Designing a nanobody against a phage head closure protein

How does a binder grip a surface crowded with charges of both signs? This site, on a phage head closure protein from Mogibacterium, sets lysines and acidic residues around a few nonpolar side chains, largely on strands. Charged groups like being in water, so each one drawn into an interface needs a suitable partner.

The target sequence: MYNEIIKLCKTTLAVDEYGNELETKPTKREVFAQIRSIRMSEFYAAATADMSPSCVAVLADYRDYEDEEVVFWNDEKYRVLRTYRKGKQLELTLSKKLKDVKK

The starting nanobody: QVQLQESGGGLVQAGGSLRLSCAASERRVIFEAMGWFRQGPGKEREFAAAISYDGGSTYYADSVKGRFTISRDNDKNTVYLQMNSLKPDDTAVYYCAADLFFNKSYYYDPDEYDYWGQGTQVTVSS

Computed backbone of the complex, before any changes:
Amino acid sequence: MYNEIIKLCKTTLAVDEYGNELETKPTKREVFAQIRSIRMSEFYAAATADMSPSCVAVLADYRDYEDEEVVFWNDEKYRVLRTYRKGKQLELTLSKKLKDVKK
Amino acid sequence: QVQLQESGGGLVQAGGSLRLSCAASERRVIFEAMGWFRQGPGKEREFAAAISYDGGSTYYADSVKGRFTISRDNDKNTVYLQMNSLKPDDTAVYYCAADLFFNKSYYYDPDEYDYWGQGTQVTVSS
């Protein structure tokens, strides 16, 4: 069930009324997702030296994803480590820099 | 691709002042926040100050409030830290940090900042 709200974050190019490029600015879009725990196979497929996978956000429609690199869920910031299309769905493997671990 | 470059560190006597600068290599990339962290000898990296893009929100660690002032020049994509009334306890490597998608609830958390400089040493002598 896709009852969680996440924000997909990317940068976009701003232009003025004459079409001149101004700056690259952050934008955020809300979408519905299912949040589930990471599986061990997904953990090993996605882990990096600086980040560990924390959870997976499942989008019902892969076309709702526009290559965003950052996701907010429950007022927490996550990075997208990996995507995996499963039929119509898209799975986003999300990670934090271990901030939830006391360190 | 965006790099942060600090400058302005050095040796100063207690009670003195220094001004740190940090410029982003790309002038047209908007960071929702820019700020400073510091790491003293044998200590964890700790928050010092941060400022929002529009300059309307500034954040300071309690240990530096009233002595440090953060400011930002958006045309140069540069953040500054004016450090006054310096104490030996302010001795640290000061790191510039920046964040595209700022989570203001966690302004003090280094994990919220994706871009970092290499650090500049500030040494405050008695």

Numbering is sequential along each chain, rather than following an antibody scheme. All structures and outcomes here are unverified predictions from a structural model, not measurements.

The binder starts by touching the target with two loops. CDR1 lies along target residues 21 to 28, while CDR3 reaches both the nonpolar patch and the charged residues around K77. Each step makes one change to the binder in the best design so far.

I need a binder at least as good as the starting design. Does E32→P clear that bar? Prediction: no, it falls far short. Binder E32, in CDR1, rests against target P26 and forms a salt bridge with K28. With proline, the model finds no reliable placement for the binder. Proline lacks the charge and constrains the backbone, and either could be responsible.

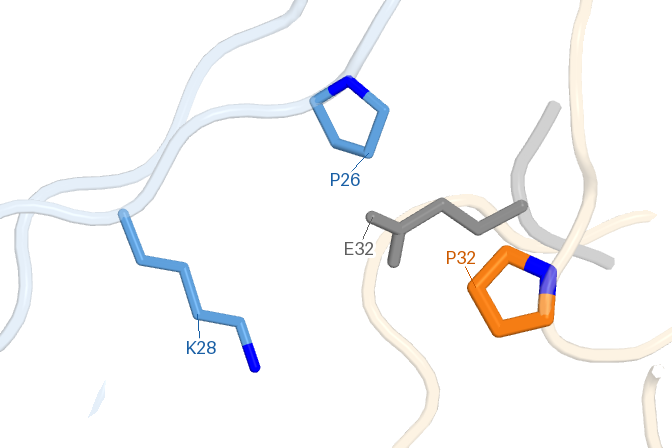
E32→P beside target P26 and K28, with the old side chain gray, the new one orange and target residues blue. Each close-up shows one of several predicted models, with close polar atoms joined by dashes; the discussion ignores those that don't recur across predictions.

What would you expect from D99→Y? Prediction: weaker binding, most likely. Binder D99, in CDR3, forms a salt bridge with target K77. Tyrosine offers a hydroxyl but no negative charge, and the variant has no dependable pose to inspect. Losing the lysine's partner is a plausible cause.

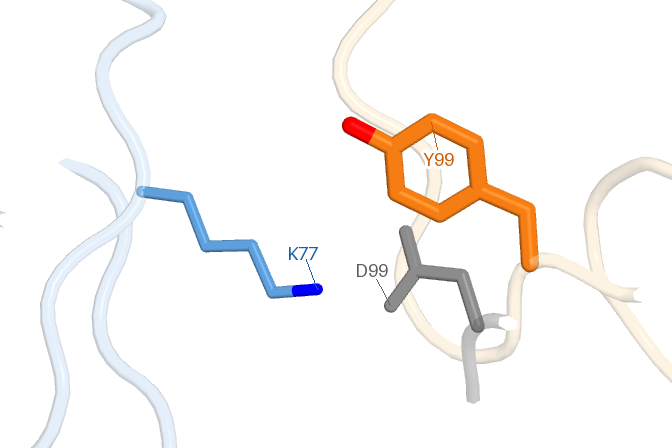
D99→Y with target K77.

Claim: the D99→W variant and the best design so far bind about equally. True or false? Prediction: false; the variant binds worse. Again the acid facing target K77 is gone, and the binder's position is uncertain. Both replacements are large and neutral, so we cannot separate lost charge from added bulk.

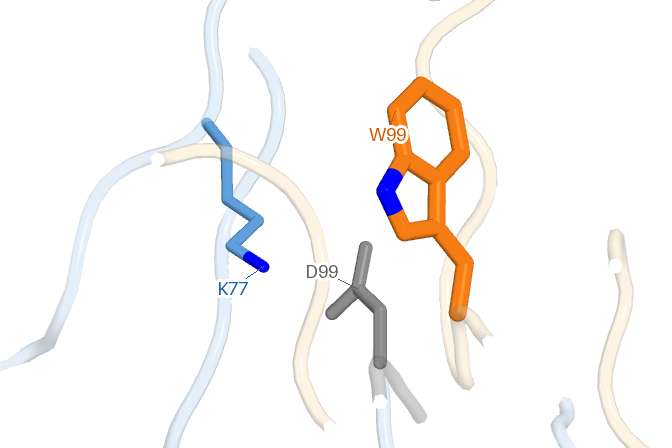
D99→W with target K77.

Should I prioritize D114→Y? Prediction: no, binding falls. Binder D114, late in CDR3, pairs with the positive charge of target R79. Tyrosine cannot make that salt bridge, which may be the cost, though no trustworthy pose emerges to confirm it. The starting design is still the one to beat.

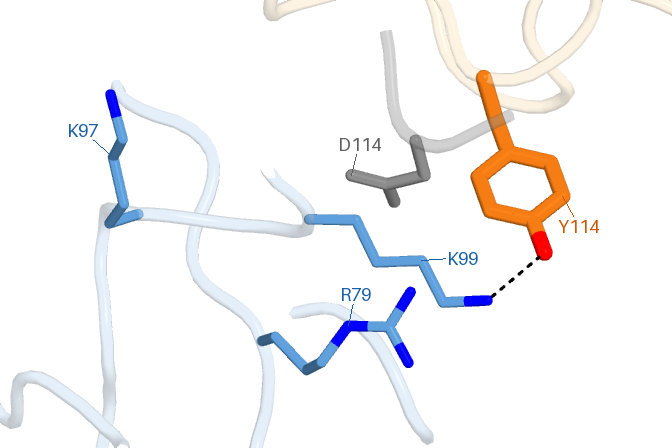
D114→Y with target R79, K97 and K99.

Does Y106→R at least match the best design so far? Prediction: yes, and surpasses it. Binder Y106, in CDR3, makes a hydrogen bond to target E76, whereas arginine only grazes that residue. Direct contacts therefore do not explain the gain. A positive charge near the acidic D75 and E76 may help from a distance. R106 is carried forward.

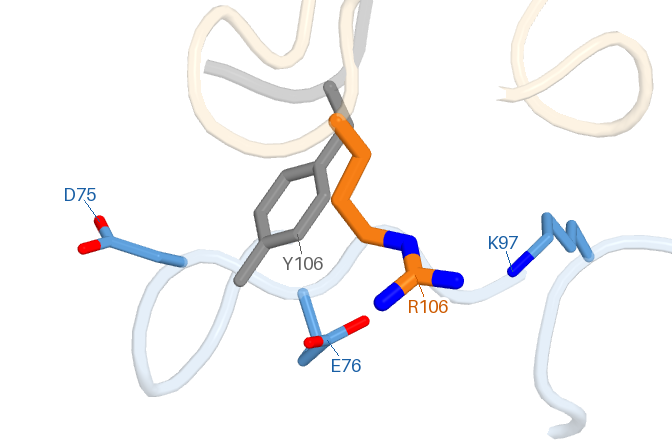
Y106→R with target D75, E76 and K97.

What happens if we apply D109→E? Prediction: expect weaker binding. Neither acid at this CDR3 position keeps a steady contact with the target. Elsewhere, binder R28 gains packing and a salt bridge with target E21, and binder F101 gains contact with target K28 but loses its backbone hydrogen bond to K77. The extra methylene may act indirectly, by shifting the loop.

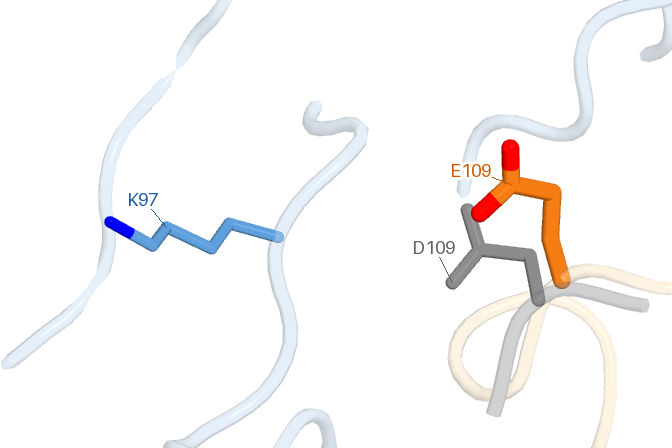
D109→E with target K97.

Claim: F102→I leaves binding about where it is. True or false? Prediction: false; binding is worse. Binder F102, in CDR3, only brushes target K28 and F72, and isoleucine still brushes F72. Some contacts appear elsewhere, but in CDR1, I30 loses its backbone hydrogen bond with target T24, and E32 its packing against P26. Perhaps the ring supports the binder's own loops.

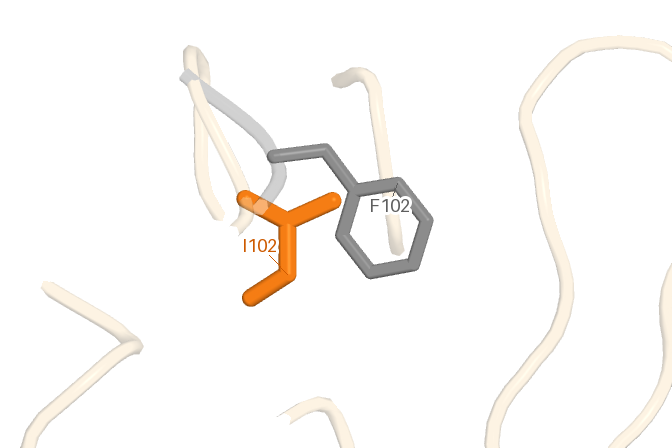
F102→I, with no target residue near enough to be drawn.

Does D114→Q deserve a place among the binders I make? Prediction: no, binding falls sharply. The salt bridge to target R79 dwindles to a slight touch, and binder F101 loses contact with target T11. New polar contacts from binder R28 and S105 evidently do not compensate. Since a polar amide and a tyrosine both do worse here, the negative charge probably matters.

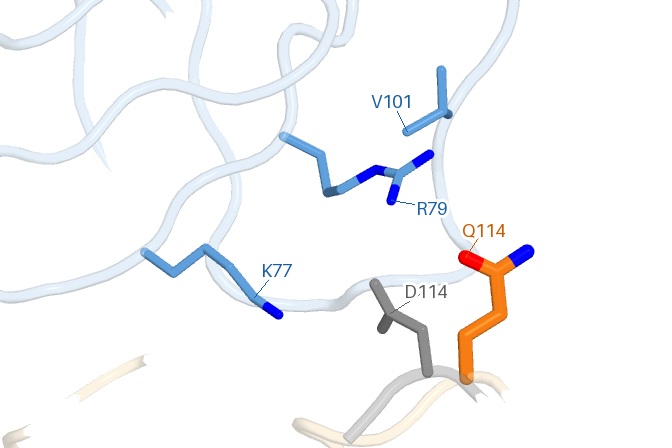
D114→Q with target K77, R79 and V101.

The bar is the design carrying R106. Does V29→I clear it? Prediction: yes, with better binding. Valine and isoleucine at this CDR1 position both make only glancing contact with target T24, so the contacts leave the gain unexplained. The added carbon might help settle the loop between binder R28 and I30. We keep I29 along with R106.

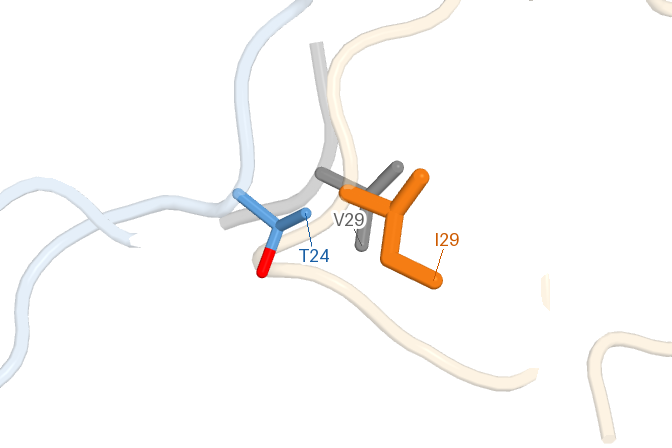
V29→I with target T24.

What would you expect of N103→D? Prediction: stronger binding, probably. Binder N103, in CDR3, lies against target F72 and hydrogen-bonds to the backbone of D75. Aspartate keeps F72, adds contact with E76 and K77, and bonds to the backbone of K77 instead. Binder R106 now reaches the backbone of target K96 and rests on L98, while binder D111 gains contact with target K99.

A carboxylate is a good acceptor for a backbone NH, and the nearby lysine may offset the acidic E76. The change seems to seat the loop more closely, and D103 joins I29 and R106.

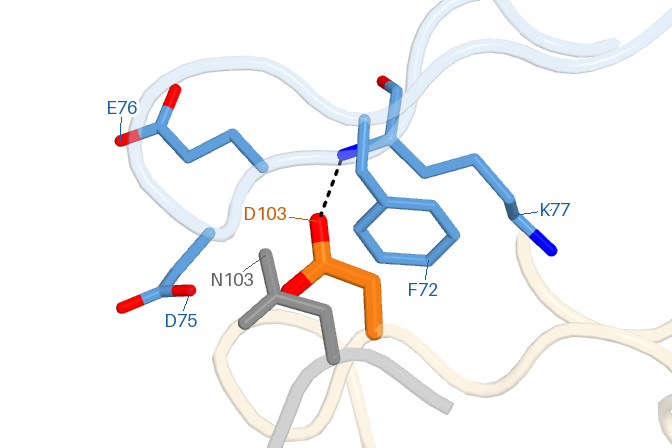
N103→D with target F72, D75, E76 and K77.

Claim: the D111→E variant binds about as well as the best design so far. True or false? Prediction: true, about equally. Binder D111, in CDR3, sits against target K99, while the longer glutamate only skims L98 and K99. With the charge preserved, the exact fit appears to matter little. D111 stays.

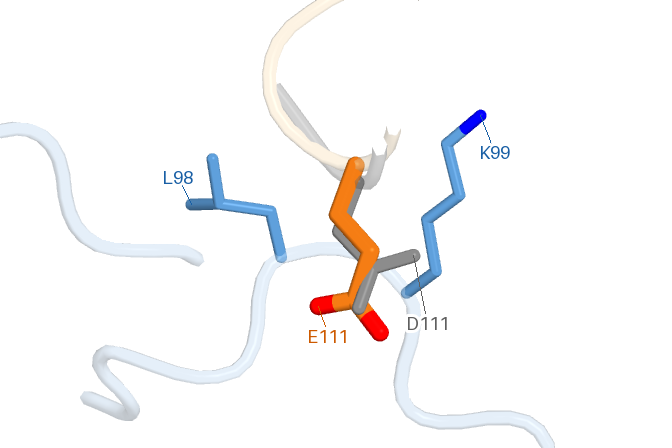
D111→E with target L98 and K99.

Should I30→R be a priority? Prediction: no, binding drops. Binder I30, in CDR1, lies across target E23, K25 and P26 and shares a backbone hydrogen bond with T24. Arginine keeps a bond to T24 and forms a salt bridge with E23, but gives up that packing. Binder E32, L100 and R106 also lose packing, although F101 and D114 gain contacts. An exposed salt bridge seems a poor trade for a snug nonpolar fit.

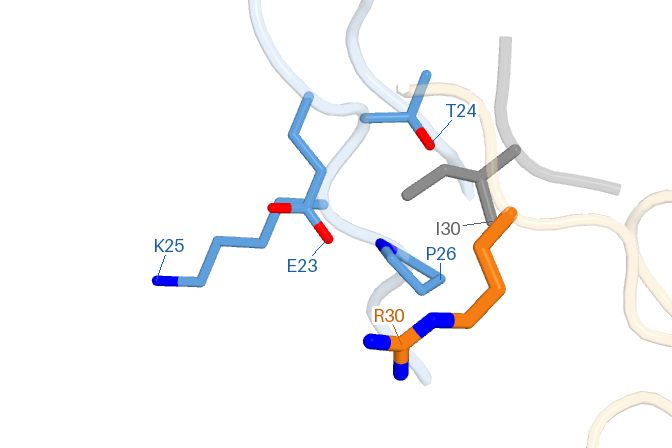
I30→R with target E23, T24, K25 and P26.

If I must at least equal the best design so far, will F101→L do? Prediction: no, it falls short. Binder F101, in CDR3, nestles among target C9, K10, P26, V70 and F72, with a backbone hydrogen bond to K77. Leucine keeps all of this except K10, but binder R28, I30 and D103 each lose a packing contact. The smaller side chain probably fills the patch less well than the broad ring.

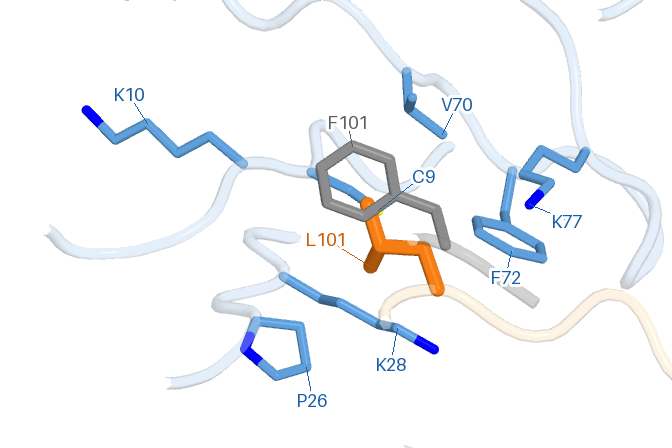
F101→L with target C9, K10, P26, K28, V70, F72 and K77.

What would you expect from F102→I now that I29 and D103 are in place? Prediction: much weaker binding. Either side chain scarcely meets target F72. Once again, despite gains elsewhere, binder I30 loses its backbone bond with target T24 and binder E32 its packing on P26. Binder D103 also loses contact with target E76. The repeated CDR1 losses strengthen the inference that F102 helps position the loops.

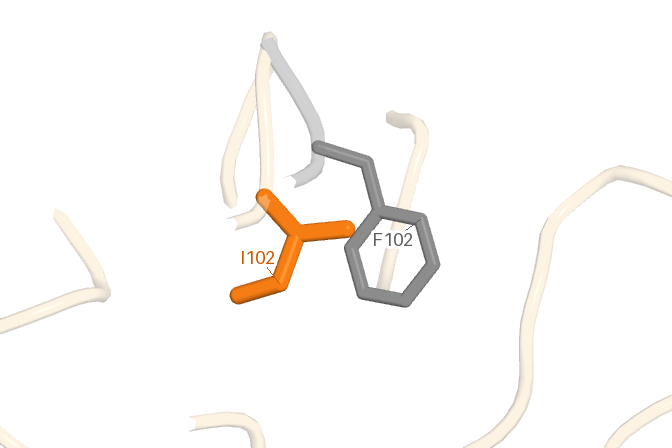
F102→I in the design carrying I29 and D103, with no target residue in range to draw.

Claim: L100→F makes little difference to binding. True or false? Prediction: false; the variant binds worse. Binder L100, in CDR3, rests on target T11. Phenylalanine reaches T24 as well, and binder F101 picks up T11, but binder D103 loses contact with target F72. The larger ring may nudge the loop out of place, so touching more residues need not mean fitting better.

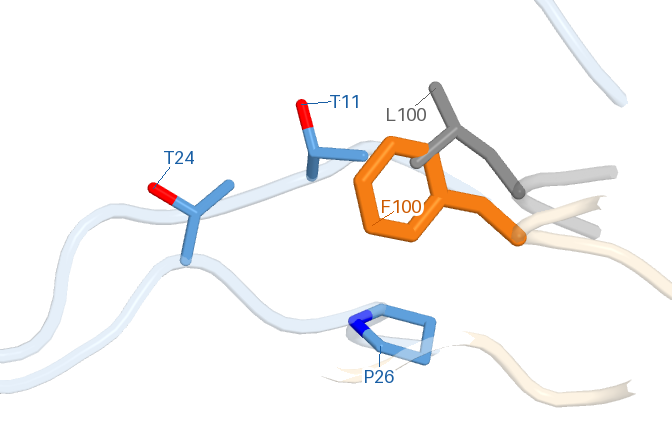
L100→F with target T11, T24 and P26.

Should I move E32→D up my list? Prediction: no, binding declines. Aspartate preserves the salt bridge with target K28, but, being one methylene shorter, no longer lies against P26. Charge alone appears insufficient here: glutamate's carbon chain seems to contribute too.

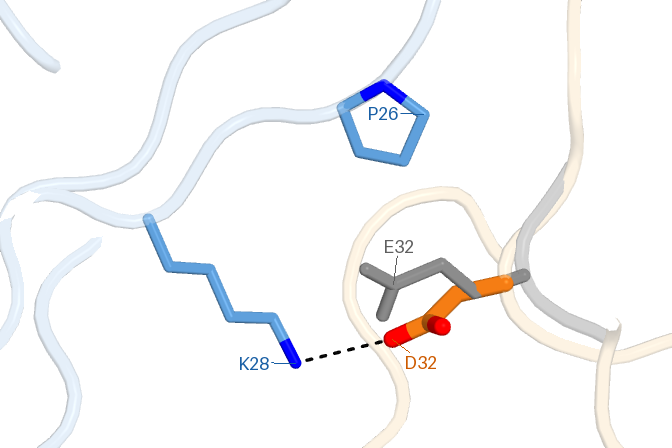
E32→D with target P26 and K28.

Can E32→I meet the standard of the best design so far? Prediction: no, it misses by a wide margin. Isoleucine keeps no steady target contact, giving up both P26 and K28, and the binder shifts. Binder R27 finds target E69 and binder F31 meets E23 and T24, but R28 and I30 both lose their backbone bonds with T24. Across this position, losing the charge goes with a larger penalty than shortening the acid, suggesting that the salt bridge helps align CDR1.

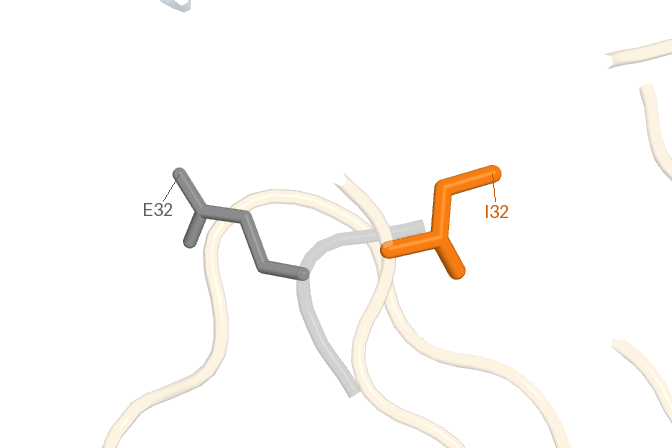
E32→I, with the old binder laid onto the new pose and no target residue close enough to be drawn.

The best design overall carries V29→I + N103→D + Y106→R. It is predicted to bind far better than the start, with moderate confidence in the modelled interface.

Its sequence: QVQLQESGGGLVQAGGSLRLSCAASERRIIFEAMGWFRQGPGKEREFAAAISYDGGSTYYADSVKGRFTISRDNDKNTVYLQMNSLKPDDTAVYYCAADLFFDKSRYYDPDEYDYWGQGTQVTVSS

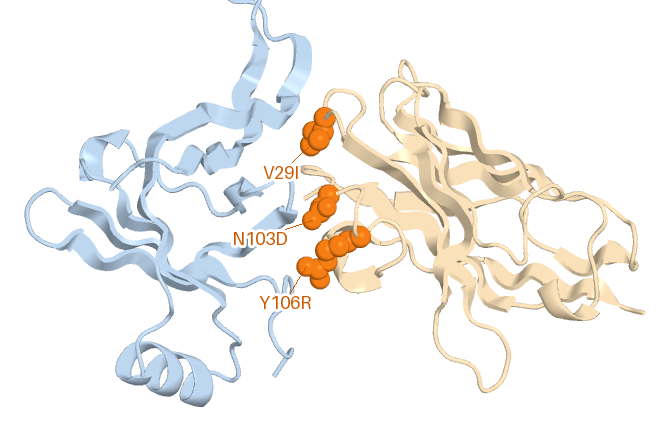
The whole final complex, with the target pale blue, the binder pale orange and the side chains that differ from the start as orange spheres.

So what does this target want from a binder? The predictions favor phenylalanine at binder position 101, covering the patch around target C9, P26, V70 and F72, with leucine beside it at 100. They favor a CDR1 whose R28 and I30 make backbone bonds with target T24, with isoleucine at 30 for packing and glutamate at 32 to reach both P26 and K28.

Around that core, they favor acids facing the target's positive charges. Binder D99 and E112 pair with target K77, though E112 itself is never varied, and binder D103 bonds to that lysine's backbone. Binder D114 pairs with target R79 at the start and with target K99 in the final model. Position 111 accepts either acid. Arginine is preferred to tyrosine at 106, ending up beside target K96 and L98. Residues with little or no target contact count as well, with I29, F102 and D109 each favored over the alternative tried.

The predictions argue against neutral replacements at binder positions 32, 99 and 114, shortening the acid at 32, enlarging L100, swapping either CDR3 phenylalanine at 101 or 102 for a smaller branched side chain, and trading the packing of I30 for a salt bridge.